Interviewer: The target is an archaeal/bacterial peptidase C-terminal domain-containing protein from Nitrososphaerota, possibly just one domain of it: MSDRDSGNKETRPFTLNSTSDLKLKLRITARADLRYVVLAWYLYEVGSTTSFKTGSINEELGAVEFYLTAIPAGNWYISVLAANCNWRLIHAGRL

The starting design is a 65-residue minibinder: SEFEEAFEAIKERAKRDPGNAEQALKALYKVLKAYLKDNPEPDEEIEKLLKEVKKLLKEIRKAQQ

The two are predicted to dock like this:
């Protein structure tokens, strides 16, 4: 995982063999005033046009974690939308 | 600008996933308002972008009724 991710990027798909609880962990560094930073993430099942879960930061930086419960078996990926920050996906998967 | 790039990405997402695009759009709206409040000098591009963000928010809410 690159330390210098910014803008919009999708993860490689990962597989869940059963209903699982997930953790999404990012490291976020502002490139502007914290109040101007935007980061949202979307959990998609491969092949779906509608995200199953979504979230965003609210004036948070550094190591930020999100916990998702009861995600069905399937092939999934995370899509990130960001502005005015660098981010790195540290972990996306089971707890 | 990165704001414009984020908005274009949200617009593309809204075509296929309007309900979930709303969350990102609200976040962008909040940030643009903060930017304009902090920068009293006229910024026509950001002001125009804010109007477009508001318009898309209204369209998404209307389509979901």
């Amino acid at each position: 995982m690159s330390d210098r991710d910014s803008g919009n990027k999708e993860t490689r798909p990962f597989t869940l063999n059963s209903t699982s609880d997930l953790k999404l962990k990012l490291r976020i560094t502002a490139r502007a005033d914290l109040r101007y930073v935007v980061l949202a993430w979307y959990l998609y099942e491969v092949g779906s046009t509608t995200s199953f879960k979504t979230g965003s930061i609210n004036e948070e930086l550094g190591a930020v974690e999100f916990y998702l419960t009861a995600i069905p078996a399937g092939n999934w990926y995370i899509s990130v939308l960001a502005a005015n920050c660098n981010w790195r996906l540290i972990h996306a998967g089971r707890l | 600008s990165e704001f414009e790039e984020a908005f274009e990405a949200i617009k593309e997402r809204a075509k296929r996933d309007p309900g979930n695009a709303e969350q990102a759009l609200k976040a962008l709206y909040k940030v643009l308002k903060a930017y304009l409040k902090d920068n009293p000098e006229p910024d026509e591009e950001i002001e125009k972008l804010l109007k477009e963000v508001k318009k898309l928010l209204k369209e998404i809410r209307k389509a979901q009724q």

How does it sit?

Designer: Two helices lie against the target's strands and loops. The first reaches target R31, L81 and Y42, while the second runs from target S51 past N58 to Y36. These structures and all effects on binding are computed estimates, untested by experiment.

Interviewer: What about swapping the binder's E to A at position 2, I to F at 10 and N to F at 20?

Designer: E2 forms a salt bridge with target R31, I10 rests on target L81, and N20 hydrogen-bonds to target S51. The mutant is predicted to bind far worse. No reliable pose emerges, so lost polar bonds and crowding are only possible explanations.

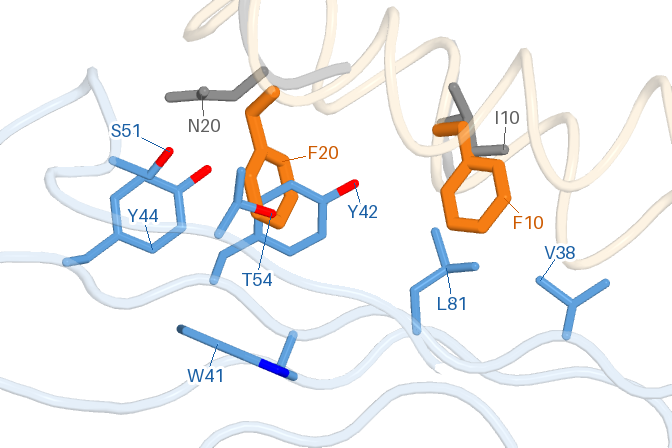
The swaps to F at positions 10 and 20 are overlaid on the earlier pose near target Y42, S51 and L81, with old side chains gray, new ones orange and target residues blue. Dashes in these pictures mark polar contacts in a single prediction; the discussion ignores those that don't recur across predictions.

Interviewer: And R to Q at position 13?

Designer: R13 lies against target Y42 and hydrogen-bonds to target Y44 and S79. Predicted binding is about unchanged, so the starting design stays. Glutamine keeps both tyrosine contacts, suggesting the S79 bond is dispensable.

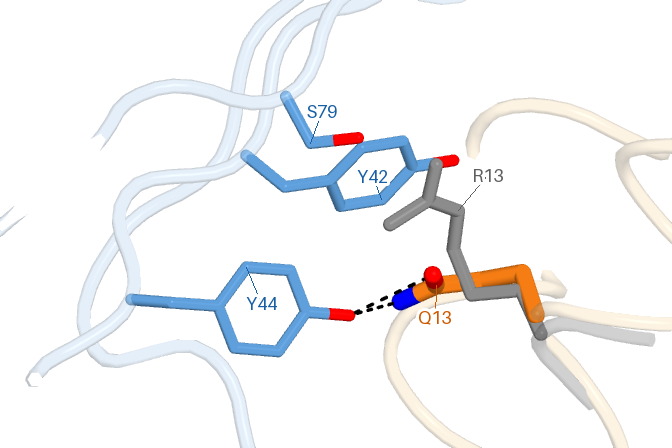
R to Q at position 13 is shown with target Y42, Y44 and S79.

Interviewer: R to M at position 16, V to L at 31 and N to Q at 39?

Designer: V31 sits against target Y36 and V38, while the other two only graze target loops. This is computed to be strongly unfavorable. Without a dependable pose, the cause is unclear.

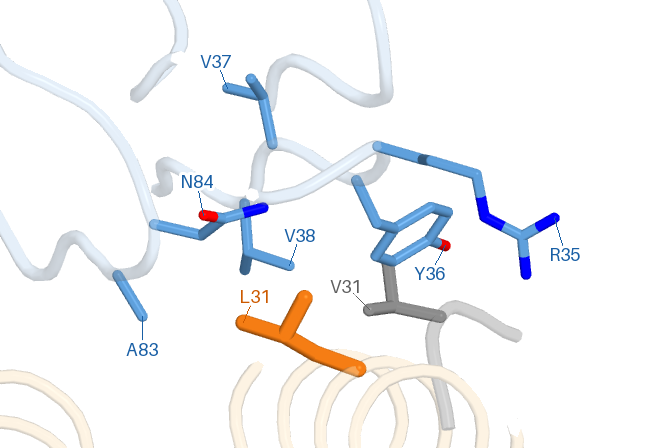
V to L at position 31 appears beside target Y36 and V38.

Interviewer: E to L at position 2, A to D at 6 and N to M at 20?

Designer: E2 and N20 make their polar bonds, and A6 brushes target L81 and A83. A much weaker binder is expected. Its placement is uncertain, but it may suffer from losing those bonds or putting charge beside nonpolar residues.

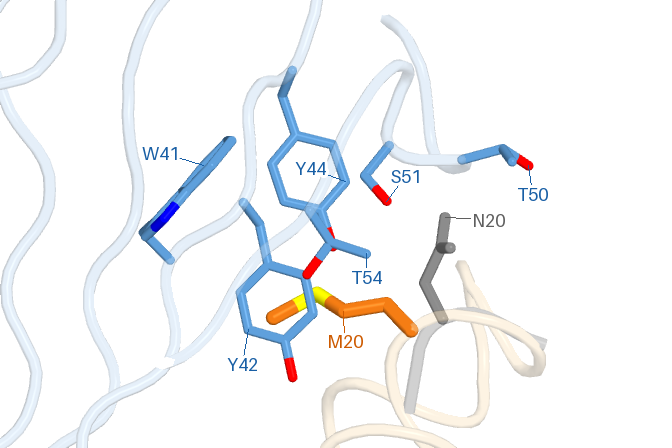
N to M at position 20 is overlaid on the earlier pose near target Y42, S51 and T54.

Interviewer: R to L at position 13, R to T at 16 and V to A at 31?

Designer: R13 bonds to target Y44 and S79, R16 grazes target T49, and V31 meets target Y36 and V38. Predicted binding holds about level, and the swaps are not kept. T16 settles against target T49, perhaps helping offset the lost hydrogen bonds and V38 contact.

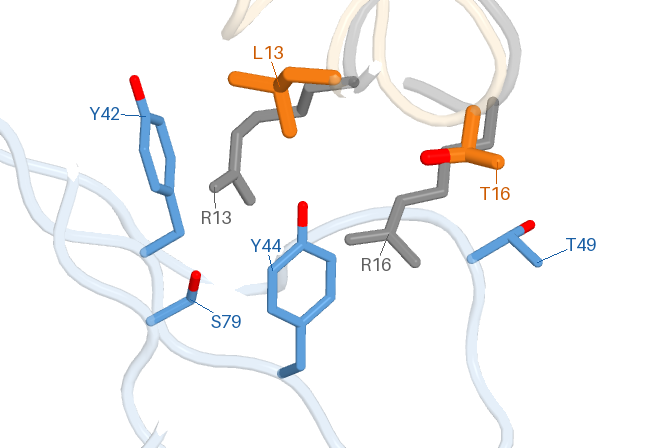
R to L at position 13 and R to T at 16 appear with target Y42, Y44 and T49.

Interviewer: What does A to V at position 6 do?

Designer: The alanine hardly reaches target L81 and A83. The modelled interface improves, and this becomes the working design. Valine nestles against target A82 and A83, and binder F3 also gains contact with A83. The larger nonpolar side chain probably fills spare room.

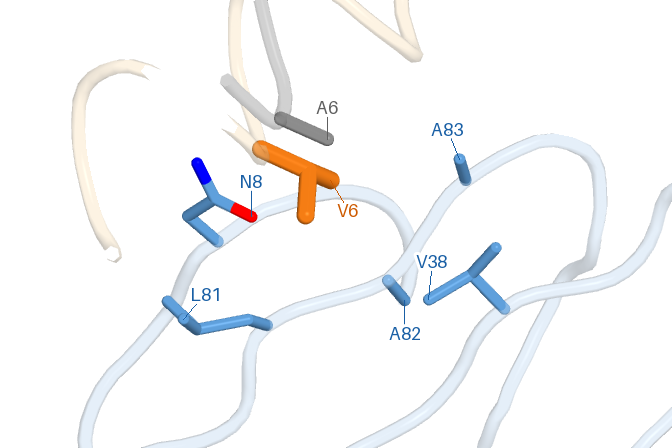
A to V at position 6 is shown with target L81, A82 and A83.

Interviewer: E to M at position 2, with R to E at both 13 and 16?

Designer: E2 pairs with target R31, R13 bonds to target Y44 and S79, and R16 now bonds to the backbone of target T49. The mutant is predicted to bind much worse. No pose is trustworthy, though the missing salt bridge or the charge reversals could be responsible.

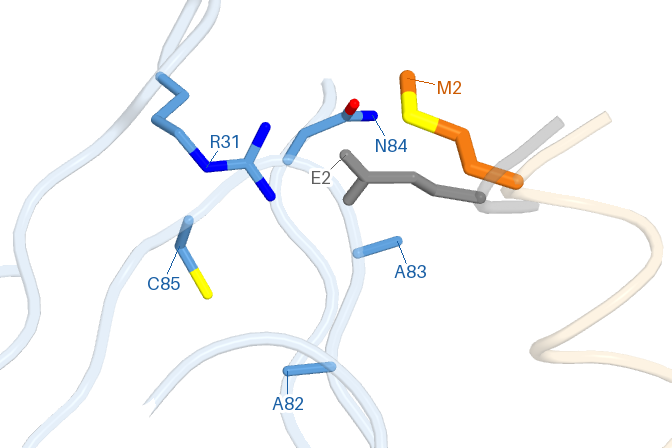
E to M at position 2 is overlaid on the earlier pose near target R31 and N84.

Interviewer: L to F at position 28 and D to M at 38?

Designer: L28 skims target V38, while D38 makes a salt bridge to target R35 and a hydrogen bond to target Y36. The pair is computed to be highly unfavorable. The new contacts are unresolved, but methionine cannot replace the charge pairing, which may matter.

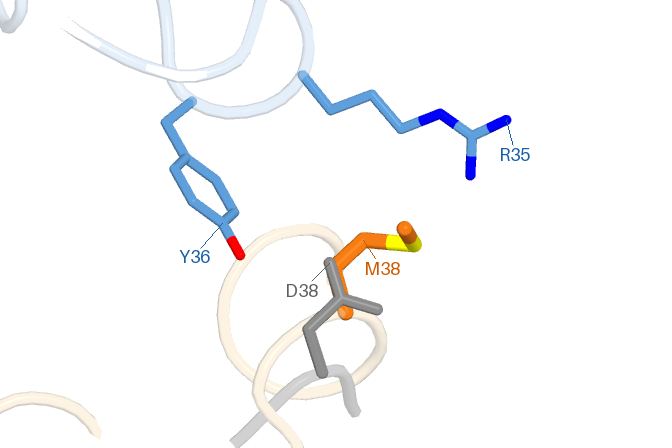
D to M at position 38 appears beside target R35 and Y36.

Interviewer: E to N at position 2 and D to W at 38?

Designer: These acids pair with target R31 and R35, respectively. The mutant is expected to be a far weaker binder. It finds no convincing pose, plausibly because both salt bridges go.

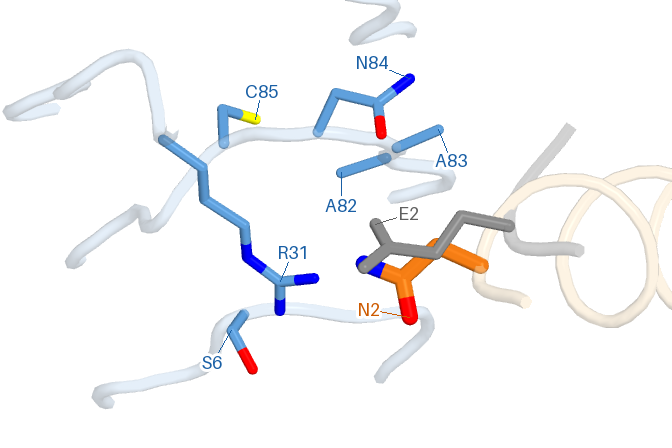
E to N at position 2 is shown with target R31, A83 and N84.

Interviewer: R to Q at position 13, R to T at 16 and Q to V at 23?

Designer: R13 contacts target Y42, Y44, S79 and L81, R16 holds target T49, and Q23 meets target G55 and S56. The mutant is predicted to bind better and becomes the working design. Q13 hydrogen-bonds to both tyrosines, T16 preserves the T49 contacts, and V23 leans on target T54. Shorter side chains may suit this surface, though no single swap can be credited.

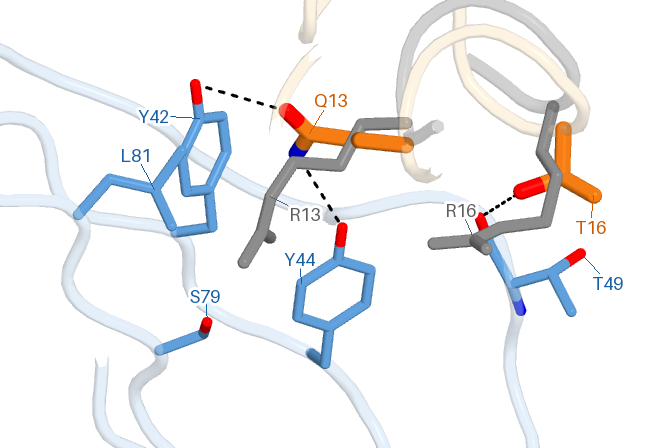
R to Q at position 13 and R to T at 16 appear with target Y42, Y44 and T49.

Interviewer: How about L to N at position 28?

Designer: L28 only brushes target V38. The modelled interface deteriorates sharply. Asparagine brushes it too, but contacts elsewhere with target A83, N8 and Y36 are lost. The leucine may support the helices' arrangement.

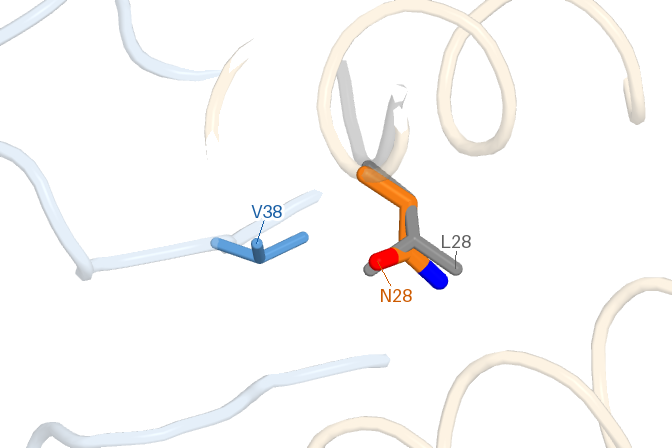
L to N at position 28 appears beside target V38.

Interviewer: E to S at position 5 and A to G at 24?

Designer: E5's backbone bonds to target N8, and A24 lightly touches target A40, Y42 and L81. A much stronger binder is expected, and both swaps enter the working design. S5 keeps its bond, G24's backbone bonds to target Y42, binder F3 reaches target V38, and binder V6 and I10 meet target L81. Removing a methyl group may let the helices sit closer, although neither swap is tested alone.

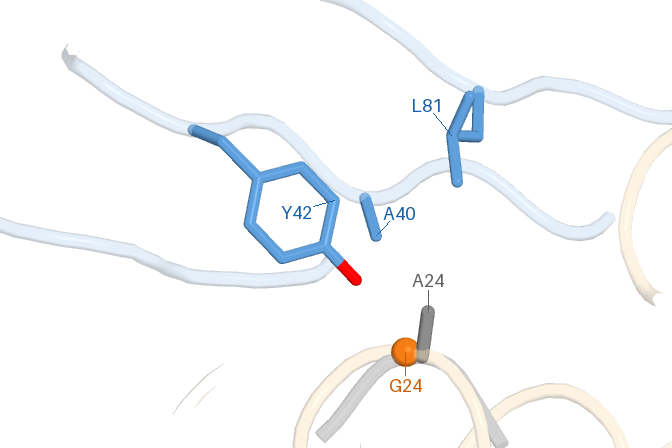
A to G at position 24 is shown with target A40, Y42 and L81.

Interviewer: I to L at position 10 and A to K at 27?

Designer: I10 rests on target L81, and A27 grazes target S56. This is computed to be unfavorable. L10 keeps its contact and K27 bonds to the backbone of target I57, but hydrogen bonds from binder Q13 to target Y42 and binder K30 to target N58 vanish, possibly outweighing the gain.

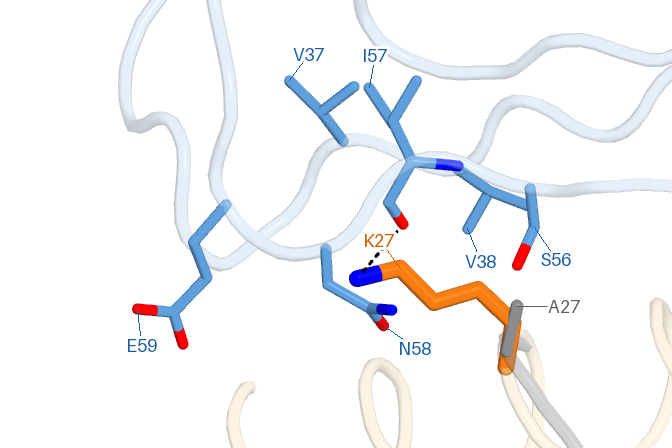
A to K at position 27 appears with target S56, I57 and N58.

Interviewer: V to L at position 6, A to L at 21 and K to Y at 30?

Designer: V6 covers target L81 through A83, A21 skims target Y42, and K30 bonds to target N58. The mutant is predicted to bind far worse. L6 adds target V38, L21 has no steady partner, and Y30 meets target N58 and E59. Binder F3 leaves target V38 and A83 for Y36, perhaps displaced by the bulkier L6.

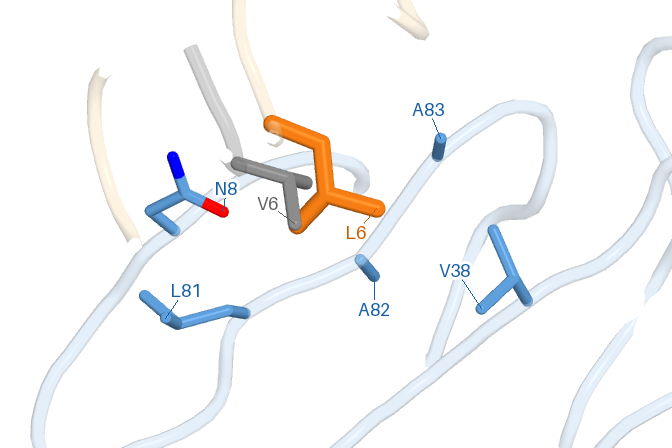
V to L at position 6 is shown with target V38, L81 and A83.

Interviewer: V to L at position 23, Y to R at 35 and D to T at 38?

Designer: V23 lies on target T54 and G55, Y35 on target Y36, and D38 pairs with target R35. The modelled interface deteriorates greatly. L23 scarcely reaches T54, and although the new arginine and threonine still contact Y36, the salt bridge is gone. Either loss could contribute.

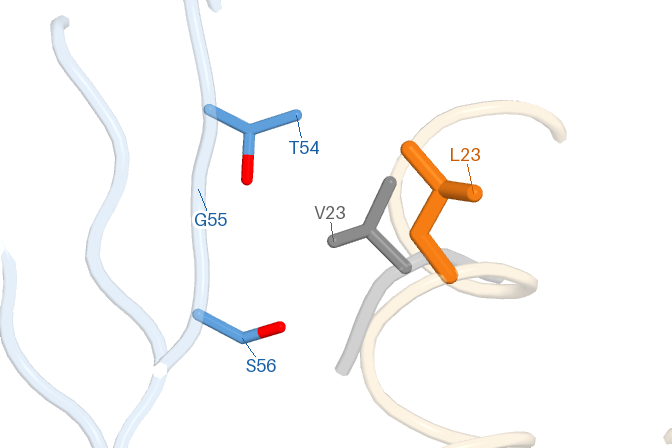
V to L at position 23 appears beside target T54, G55 and S56.

Interviewer: Q to Y at position 13, D to T at 17 and L to F at 28?

Designer: Q13 bonds to target Y42, D17 holds target T50 and S51, and L28 grazes target V38. A weaker binder is expected. Y13 spreads over target Y42, Y44 and L81, and F28 presses on V38. However, T17 keeps only the bond to the S51 backbone, and binder G24 loses its Y42 bond. Extra packing apparently does not compensate.

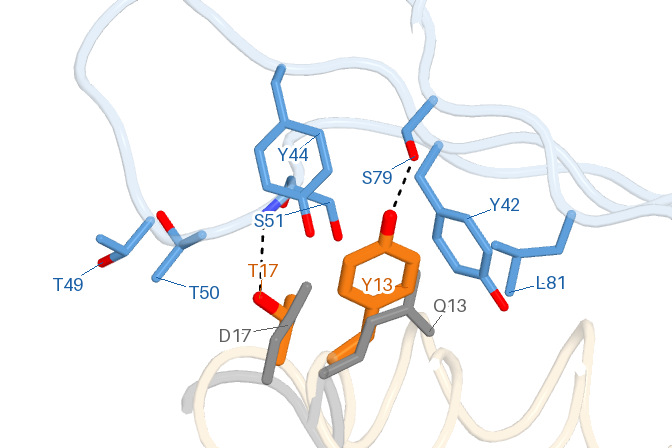
Q to Y at position 13 and D to T at 17 appear with target Y42, Y44, T50 and S51.

Interviewer: Which design comes out best?

Designer: The working design carrying S5, V6, Q13, T16, V23 and G24, which has a confidently modelled interface and is predicted to bind far better than the start: SEFESVFEAIKEQAKTDPGNAEVGLKALYKVLKAYLKDNPEPDEEIEKLLKEVKKLLKEIRKAQQ

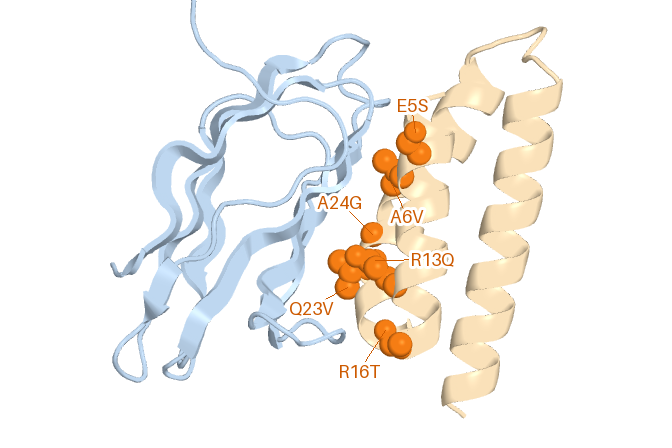
The final complex shows the target in pale blue and the binder in pale orange, with changed side chains as orange spheres.

Interviewer: So what does this target want from a binder?

Designer: The predictions favor acids at binder positions 2 and 38, facing target R31 and R35, and polar D17 and N20 at target S51, though these are only ever changed alongside other residues. Nonpolar binder F3, V6, A9 and I10 cover the patch around target L81 and A83, while binder V31 and Y35 cover target Y36. Valine at 6 is favored on its own. Glutamine at 13, threonine at 16 and valine at 23 are favored as a group, as are serine at 5 and glycine at 24. The models argue against polar asparagine at 28, and against added bulk that gains local contacts while costing existing hydrogen bonds.